# Side-chain preferences of an antibody Fv modelled against AdhR

A tyrosine, set in a helix with arginines close by on either side, marks the site examined here on the bacterial aldehyde stress transcriptional regulator AdhR. Variants of an antibody Fv were compared one mutation at a time with the parent, meaning the best design up to that round. All structures and effects on binding were inferred by computation, and none was observed experimentally.

Target sequence: MNIAQVAKQFGLTAATLRYYERVGLIPPVKRKESGIRDYDEEDIKWIEFIKCMRNAGLSIEALIEYTTLFTEGDRTVEARKNILADERQRLIEKRKEIDDTIKRLDTKIDDYDGKLRENEAKLKSRPKTESLHG

Starting Fv: VH: QVQLVQSGAEVKKPGASVKVSCKGSGYSIKYSIIHWVRQAPGQRLEWIGEIVPSTGDTKYNQKFKGRVTLTVDISASTAYMELSSLRSEDTAVYYCARPDFGFTPTLFMIWGQGTLVTVSS VL: DVVMTQSPLSLPVTPGEPASISCRSSQSAEDIEGEQQLNWYLQKPGQSPQLLIYGASNRASGVPDRFSGSGSGTDFTLKISRVEAEDVGVYYCMQSNPLQSTFGQGTKVEIK

Computed backbone of the complex, before any changes:
């Protein structure tokens, strides 16, 4: 596939794909004799992986290091696993922070309901002018 | 927030050298291409060159090749541009600039505030 | 060596009116994969330049939709559908190729 086709498939631009390759987020893409990038099935899987991991919140630094280690071959398998494990742990900690924030919002929502009812009770205790006309 | 903060203005004599720094904050500089651009008074913007910090690869405008050296100190998150054998026509505001990472390439290039270099006898 | 030529170099405008800036290159901005390596920048008075358009026609994030770019090859145009006071400054086109990046002379847009 050429770069325009890949960009369309993933909802990216050619500029983004070239930047990914240049900074090491994806491995170098083969070129045809003309110099045009020729993305194969493995390249497509890499782009999908990077897009998925970035959407999940993995850091660019970790993904670049992962890609670099992968191109060094099987001797780096344990190092690559450790990078993913570290990122998984970071996401677990972030999930806990989000959960804590949701609990705080629950408390504020309950407090709002209490304050609303208190304010309504004050309104009911005020005498109305209707009894004076009557 | 990603910012590029440049070193202060410099006054130099012809034949001297100047080294302008460009410190990135809010991100690691390792993951961005750093461009250098200058603008002499009343003149157009002029691209000097670029460096890819993760690999050290550089490209230079041929006009400056031999006089300019781009480097980066990743641990200090700082890029440097050194211009040697200064002439009066090198008087200009020097900028560093970078693209933003993210999945959307519509993100603007982030520019430093500029560093005035004055070359006078 | 790439030569980038902008026209006009000075563009006085009335707020609310459209504006159009031309950029011509001595060499095609189309790369080997068919992409236009042509960007537009705005330098407002006293500020660093800011990216408006990349790839000839793509608006950068946060750029109002009154800005649009078009063109291919050697001829490019930036249009502002309705100029606002905040749009004053110098507009530059820039072409990139594997060897270098080259700016145009700039077009100074000011309120008349």
């Amino acid at each position: 596939m050429n770069i325009a086709q890949v960009a369309k498939q993933f909802g990216l631009t050619a500029a983004t794909l070239r930047y990914y390759e240049r900074v090491g987020l994806i491995p170098p893409v083969k070129r045809k004799e003309s110099g045009i990038r020729d993305y194969d099935e493995e390249d497509i899987k890499w782009i999908e992986f990077i897009k998925c991991m970035r959407n999940a919140g993995l850091s660019i630094e970790a993904l670049i290091e992962y890609t670099t280690l992968f191109t060094e071959g099987d001797r780096t398998v344990e190092a690559r696993k450790n990078i993913l494990a570290d990122e998984r742990q970071r996401l677990i900690e972030k999930r806990k922070e989000i959960d804590d924030t949701i609990k705080r919002l629950d408390t504020k929502i309950d407090d709002y309901d209490g304050k609303l009812r208190e304010n309504e009770a004050k309104l009911k205790s005020r005498p109305k002018t209707e009894s004076l006309h009557g | 927030q990603v910012q590029l903060v440049q070193s202060g203005a410099e006054v130099k004599k012809p034949g001297a050298s100047v080294k302008v720094s460009c410190k990135g904050s809010g991100y690691s500089i390792k993951y961005s291409i750093i461009h250098w651009v200058r603008q002499a008074p009343g003149q157009r913007l002029e691209w000097i060159g670029e460096i890819v910090p993760s690999t050290g690869d550089t490209k230079y405008n041929q006009k400056f090749k031999g006089r300019v050296t781009l480097t980066v100190d990743i641990s200090a998150s700082t890029a440097y541009m050194e211009l040697s054998s200064l002439r009066s026509e090198d008087t200009a505001v020097y900028y560093c600039a970078r693209p933003d990472f993210g999945f959307t390439p519509t993100l603007f290039m982030i520019w430093g505030q500029g560093t005035l270099v004055t070359v006078s006898s | 060596d790439v030569v980038m030529t902008q026209s006009p170099l000075s563009l006085p405008v009335t707020p609310g009116e459209p504006a159009s800036i031309s950029c011509r290159s001595s060499q095609s901005a189309e790369d080997i994969e068919g992409e236009q390596q042509l960007n537009w920048y705005l330098q407002k008075p006293g500020q660093s330049p800011q990216l408006l358009i990349y790839g000839a026609s793509n608006r950068a994030s946060g750029v109002p939709d009154r800005f649009s770019g078009s063109g291919s090859g050697t001829d490019f145009t930036l249009k502002i559908s309705r100029v606002e006071a905040e749009d004053v400054g110098v507009y530059y086109c820039m072409q990139s190729n594997p060897l270098q990046s080259t700016f145009g002379q700039g077009t100074k847009v000011e309120i008349k």

Numbering runs sequentially along each chain and follows no antibody scheme.

## Round 1. Heavy-chain position 30

The heavy-chain mutation K to R at position 30, in CDR-H1, scored below the starting design and was dropped. Neither Fv could be placed reliably on AdhR, so contacts could not explain why exchanging one positive side chain for another was unfavorable.

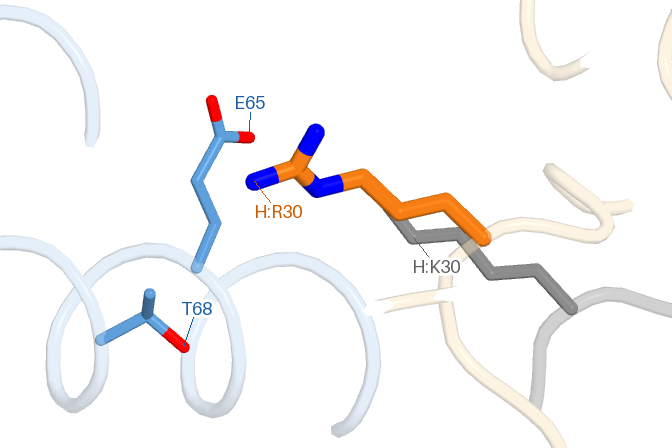
Heavy-chain K to R at position 30, with the old side chain in gray, the new one in orange and target E65 and T68 in blue. Only one of the repeated predictions is pictured each time, with dashes for its possible hydrogen bonds; the discussion ignores those that don't recur across predictions.

## Round 2. Heavy-chain position 50

With E to W at position 50, in heavy-chain CDR-H2, predicted affinity was lower, and the parent was retained. An acid had given way to a bulky aromatic ring, but the binding mode remained uncertain and offered no explanation.

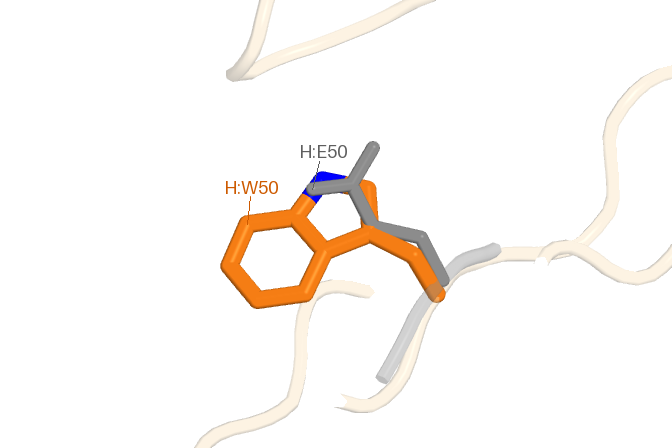
Heavy-chain E to W at position 50, with the old binder overlaid on the new pose and no target residue near enough to draw.

## Round 3. Heavy-chain position 33

Changing I to W at position 33, in heavy-chain CDR-H1, gave a poorer predicted binder. Without a dependable model of either complex, the cost of the larger side chain could not be traced to a contact. Isoleucine stayed.

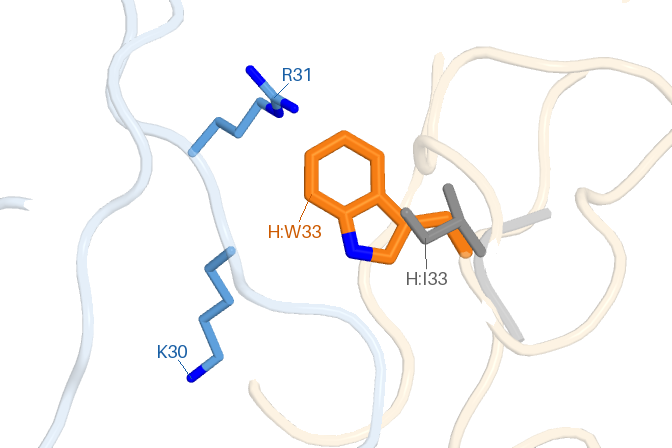
Heavy-chain I to W at position 33, with the old binder overlaid on the new pose and target K30 and R31 drawn.

## Round 4. Heavy-chain position 54

The mutation S to R at position 54, in heavy-chain CDR-H2, scored far above the parent and was carried forward. The serine version had no well-defined placement, whereas the new Fv adopted one in which heavy-chain R54 hydrogen-bonded to the backbone of target V23. Arginine carries hydrogen-bond donors at the end of a long side chain, and that reach may have helped to anchor the complex.

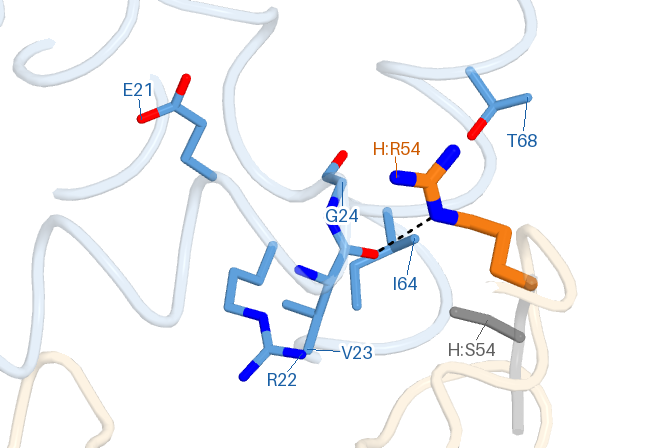
Heavy-chain S to R at position 54, with target E21, R22, V23, G24, I64 and T68.

## Round 5. Heavy-chain position 54

Heavy-chain R to N at position 54 was predicted to weaken binding greatly, and arginine was kept. The arrangement containing the hydrogen bond to target V23 gave way to an uncertain one. Asparagine, like serine, can donate a hydrogen bond, so the position appeared to need arginine's length, its charge or both.

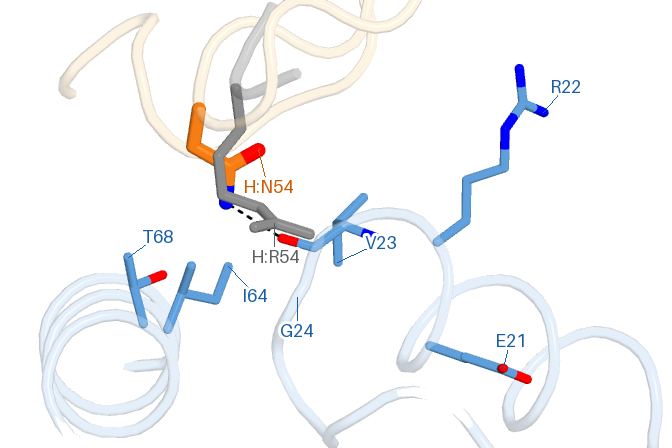
Heavy-chain R to N at position 54, with target E21 through G24, I64 and T68.

## Round 6. Light-chain position 33

The variant with E to D at position 33, in light-chain CDR-L1, scored far below the parent and was set aside. The glutamate had formed salt bridges with target R18 and R37, hydrogen-bonded to the R37 backbone and rested against target I3, I36 and R37. With aspartate, the Fv could no longer be positioned with confidence. Aspartate has the same charge but one less methylene, which suggested that charge alone was insufficient.

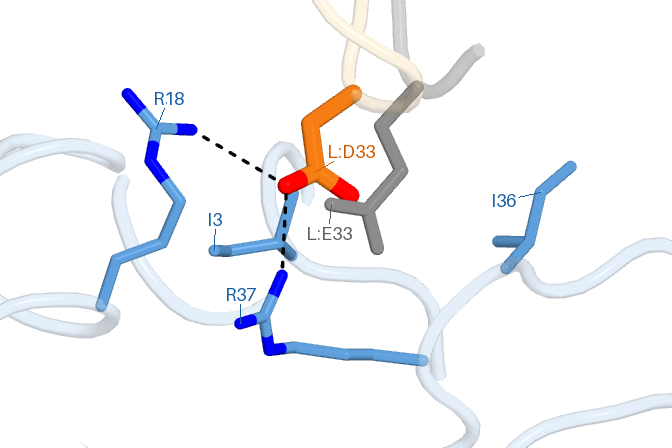
Light-chain E to D at position 33, with target I3, R18, I36 and R37.

## Round 7. Heavy-chain position 30

After heavy-chain K to A at position 30, predicted affinity was lower, so lysine remained. Its salt bridge with target E65 disappeared, and alanine made no persistent contact. Elsewhere, heavy-chain F103 gained packing against target N55, and heavy-chain P105 against target Y19 and Y20, but these apparently did not make up for the lost charge pair.

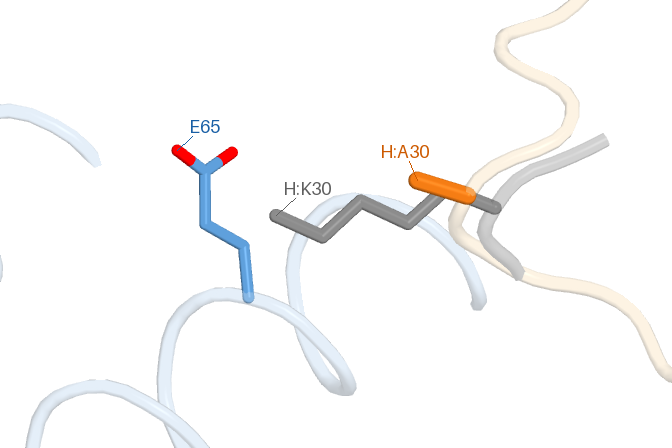
Heavy-chain K to A at position 30, with target E65.

## Round 8. Heavy-chain position 99

Mutating P to L at position 99, in heavy-chain CDR-H3, produced a better predicted binder, which became the parent. Proline had only grazed target Y19, while leucine lay against it and made a hydrogen bond to it through the binder's backbone. Removing the proline ring frees an amide and loosens the main chain, which may have let the loop fit the tyrosine more closely.

Heavy-chain V52, F101 and L107 also gained contact with target R22, Y20 and A15, respectively, and heavy-chain K59 no longer sat near the like-charged target R22. The benefit may therefore have been spread across the interface.

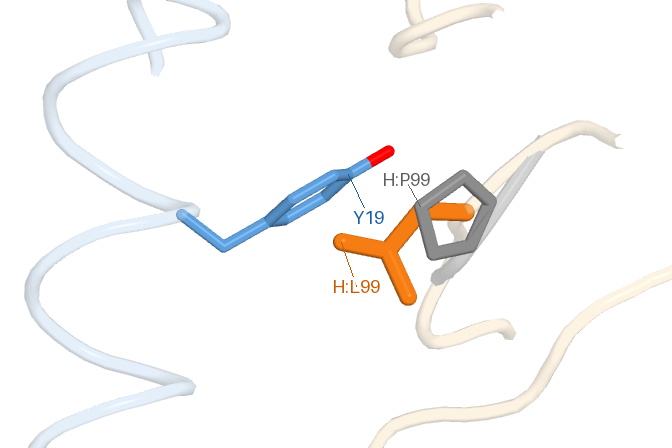
Heavy-chain P to L at position 99, with target Y19.

## Round 9. Heavy-chain position 33

Heavy-chain I to A at position 33 was predicted to weaken binding and was not adopted. Isoleucine had nestled against target Y19, R22 and V23, which alanine scarcely reached, so lost nonpolar packing was the likely cause. Tryptophan had also scored below isoleucine, although in an earlier parent, hinting that a medium-sized side chain fitted best.

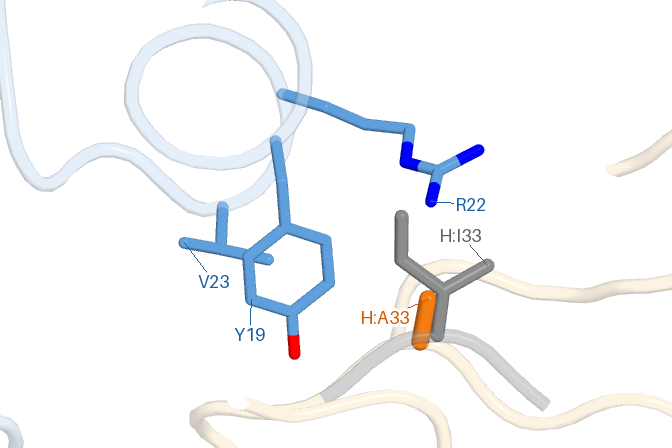
Heavy-chain I to A at position 33, with target Y19, R22 and V23.

## Round 10. Light-chain position 33

Light-chain E to D at position 33, now in the parent carrying heavy-chain L99, gave a far poorer predicted binder, and glutamate was retained. This time the complex could be interpreted. Aspartate preserved the salt bridges to target R18 and R37, the hydrogen bond to the R37 backbone and the packing against I3 and R37. It lost contact with target I36, and heavy-chain L99 lost its hydrogen bond to target Y19.

The shorter acid may have held its partners at some cost to the overall fit, but these modest changes did not fully explain so large a drop.

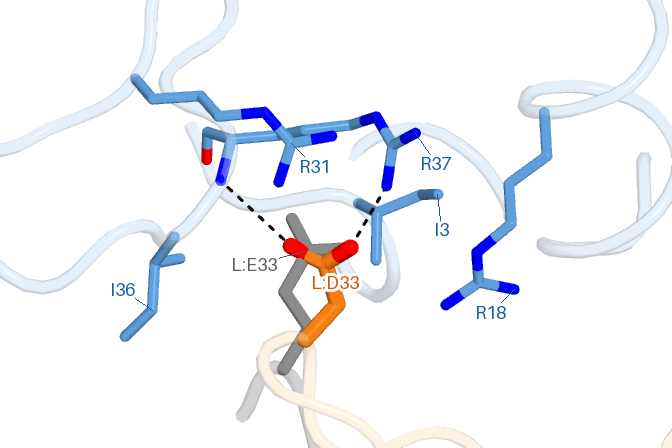
Light-chain E to D at position 33, with target I3, R18, R31, I36 and R37.

## Round 11. Heavy-chain position 101

The mutation F to V at position 101, in heavy-chain CDR-H3, was predicted to strengthen binding and was incorporated into the parent. Valine gave up phenylalanine's contact with target L25 but still met Y19, Y20 and I60, and its backbone formed a hydrogen bond to target R54. Heavy-chain F103 gained packing against target R54 and G57, while light-chain Y54 lost contact with target T13. The smaller side chain plausibly let the loop settle toward target R54 while still covering most of the hydrophobic patch.

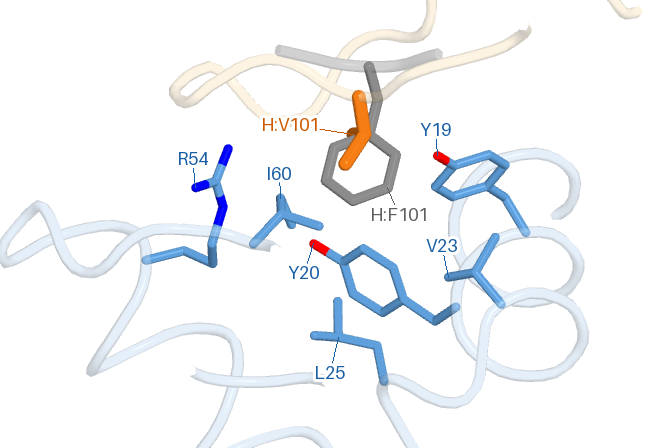
Heavy-chain F to V at position 101, with target Y19, Y20, V23, L25, R54 and I60.

## Round 12. Heavy-chain position 105

With P to D at position 105, in heavy-chain CDR-H3, predicted affinity was about the same, and the parent stood. Both residues touched target L12 and hydrogen-bonded through their backbones to target T16. Aspartate added a hydrogen bond to target Y20 and salt bridges to target K51 and R54, but heavy-chain F103 lost its packing against target R54 and G57. That loss, along with the cost of stripping water from a carboxylate, may have cancelled the gains.

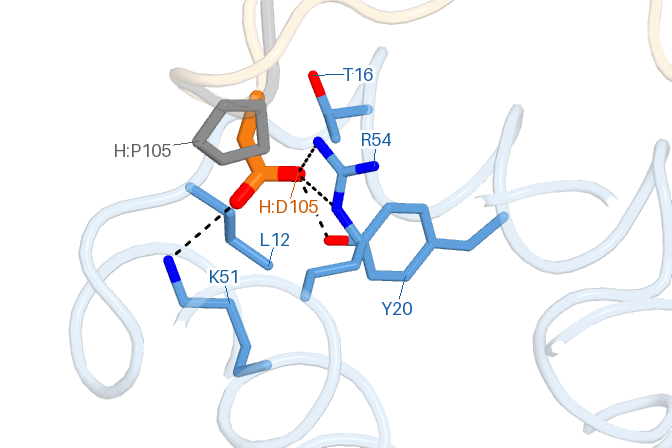
Heavy-chain P to D at position 105, with target L12, T16, Y20, K51 and R54.

## Round 13. Heavy-chain position 32

The variant with S to D at position 32, in heavy-chain CDR-H1, scored roughly level with the parent and was not kept. Serine had brushed target Y19 and V23, and aspartate brushed only V23, consistent with a peripheral position. Heavy-chain P105 gained packing against target T16. Heavy-chain Y27 and V52 lost theirs against target E61 and R22, respectively, and the hydrogen bond from heavy-chain L99 to target Y19 disappeared, with little net effect.

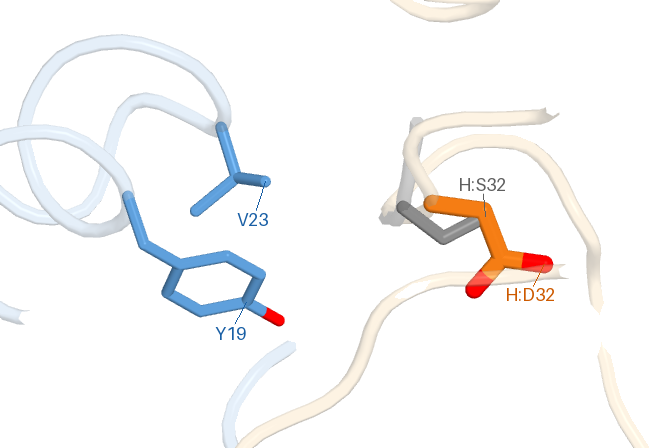
Heavy-chain S to D at position 32, with target Y19 and V23.

## Round 14. Heavy-chain position 27

Changing Y to F at position 27, in heavy-chain CDR-H1, left predicted binding essentially unchanged, and tyrosine stayed. Packing against target E61 dwindled to a slight touch, and heavy-chain L99 again lost its hydrogen bond to target Y19. Neither the hydroxyl nor that bond seemed essential, so the advantage of leucine in round 8 may have owed more to packing or loop shape.

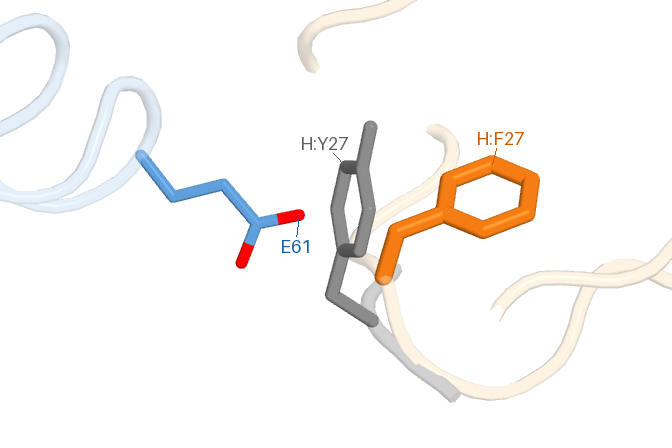
Heavy-chain Y to F at position 27, with target E61.

## Round 15. Light-chain position 31

After D to K at position 31, in light-chain CDR-L1, predicted affinity was far lower, and the mutation was discarded. Aspartate had formed a salt bridge with target R18, whereas lysine found no stable partner. Light-chain E33 also lost its salt bridge to that arginine, light-chain E35 lost its packing there, and light-chain I32 shifted from target G35 to R18.

A new hydrogen bond from heavy-chain D100 to target Y19 and new packing of heavy-chain L107 against target T16 did not compensate. Reversing the charge probably disrupted the acidic cluster around target R18.

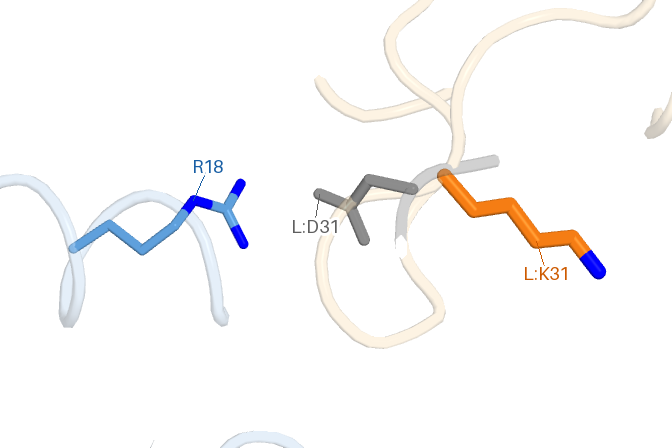
Light-chain D to K at position 31, with target R18.

## The best design and what the target favored

The best design was the parent established in round 11, which scored far above the start and had a confidently modelled interface. It carried three heavy-chain mutations: S to R at position 54, P to L at position 99 and F to V at position 101.

Final Fv: VH: QVQLVQSGAEVKKPGASVKVSCKGSGYSIKYSIIHWVRQAPGQRLEWIGEIVPRTGDTKYNQKFKGRVTLTVDISASTAYMELSSLRSEDTAVYYCARLDVGFTPTLFMIWGQGTLVTVSS VL: DVVMTQSPLSLPVTPGEPASISCRSSQSAEDIEGEQQLNWYLQKPGQSPQLLIYGASNRASGVPDRFSGSGSGTDFTLKISRVEAEDVGVYYCMQSNPLQSTFGQGTKVEIK

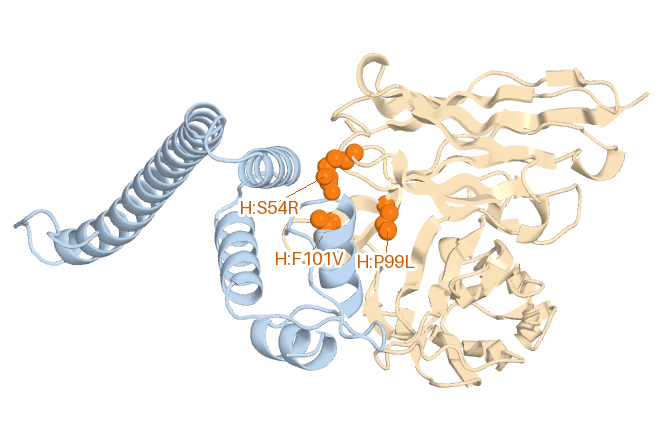
The whole final complex, with AdhR in pale blue, the Fv in pale orange and the side chains that differ from the start as orange spheres.

Around target Y19, the predictions favored aliphatic side chains of moderate size, namely heavy-chain I33, L99 and V101, which between them also covered target Y20, V23 and I60. Beside this patch, they favored a long arginine at heavy-chain position 54, reaching the backbone of target V23.

Complementary charges supported the rest of the modelled interface. Light-chain D31 and E33 paired with target R18, the glutamate also engaging R37, while heavy-chain E50 paired with target R22 and heavy-chain K30 with target E65. Heavy-chain Y31 lay against target E61, I64 and E65, and heavy-chain K59 was again close to the like-charged target R22, but neither position was varied.

The predictions argued against shortening light-chain E33 or heavy-chain R54, placing a positive charge at light-chain position 31, or exchanging heavy-chain K30 for alanine or even arginine. On the heavy chain, they also disfavored tryptophan at positions 33 and 50, alanine at 33, proline at 99 and phenylalanine at 101. Heavy-chain positions 27, 32 and 105 tolerated the mutations tried, and even added salt bridges brought no clear gain at 105. Overall, the predictions favored a closely fitted nonpolar center, bordered by side chains with both the charge and the reach to meet their partners.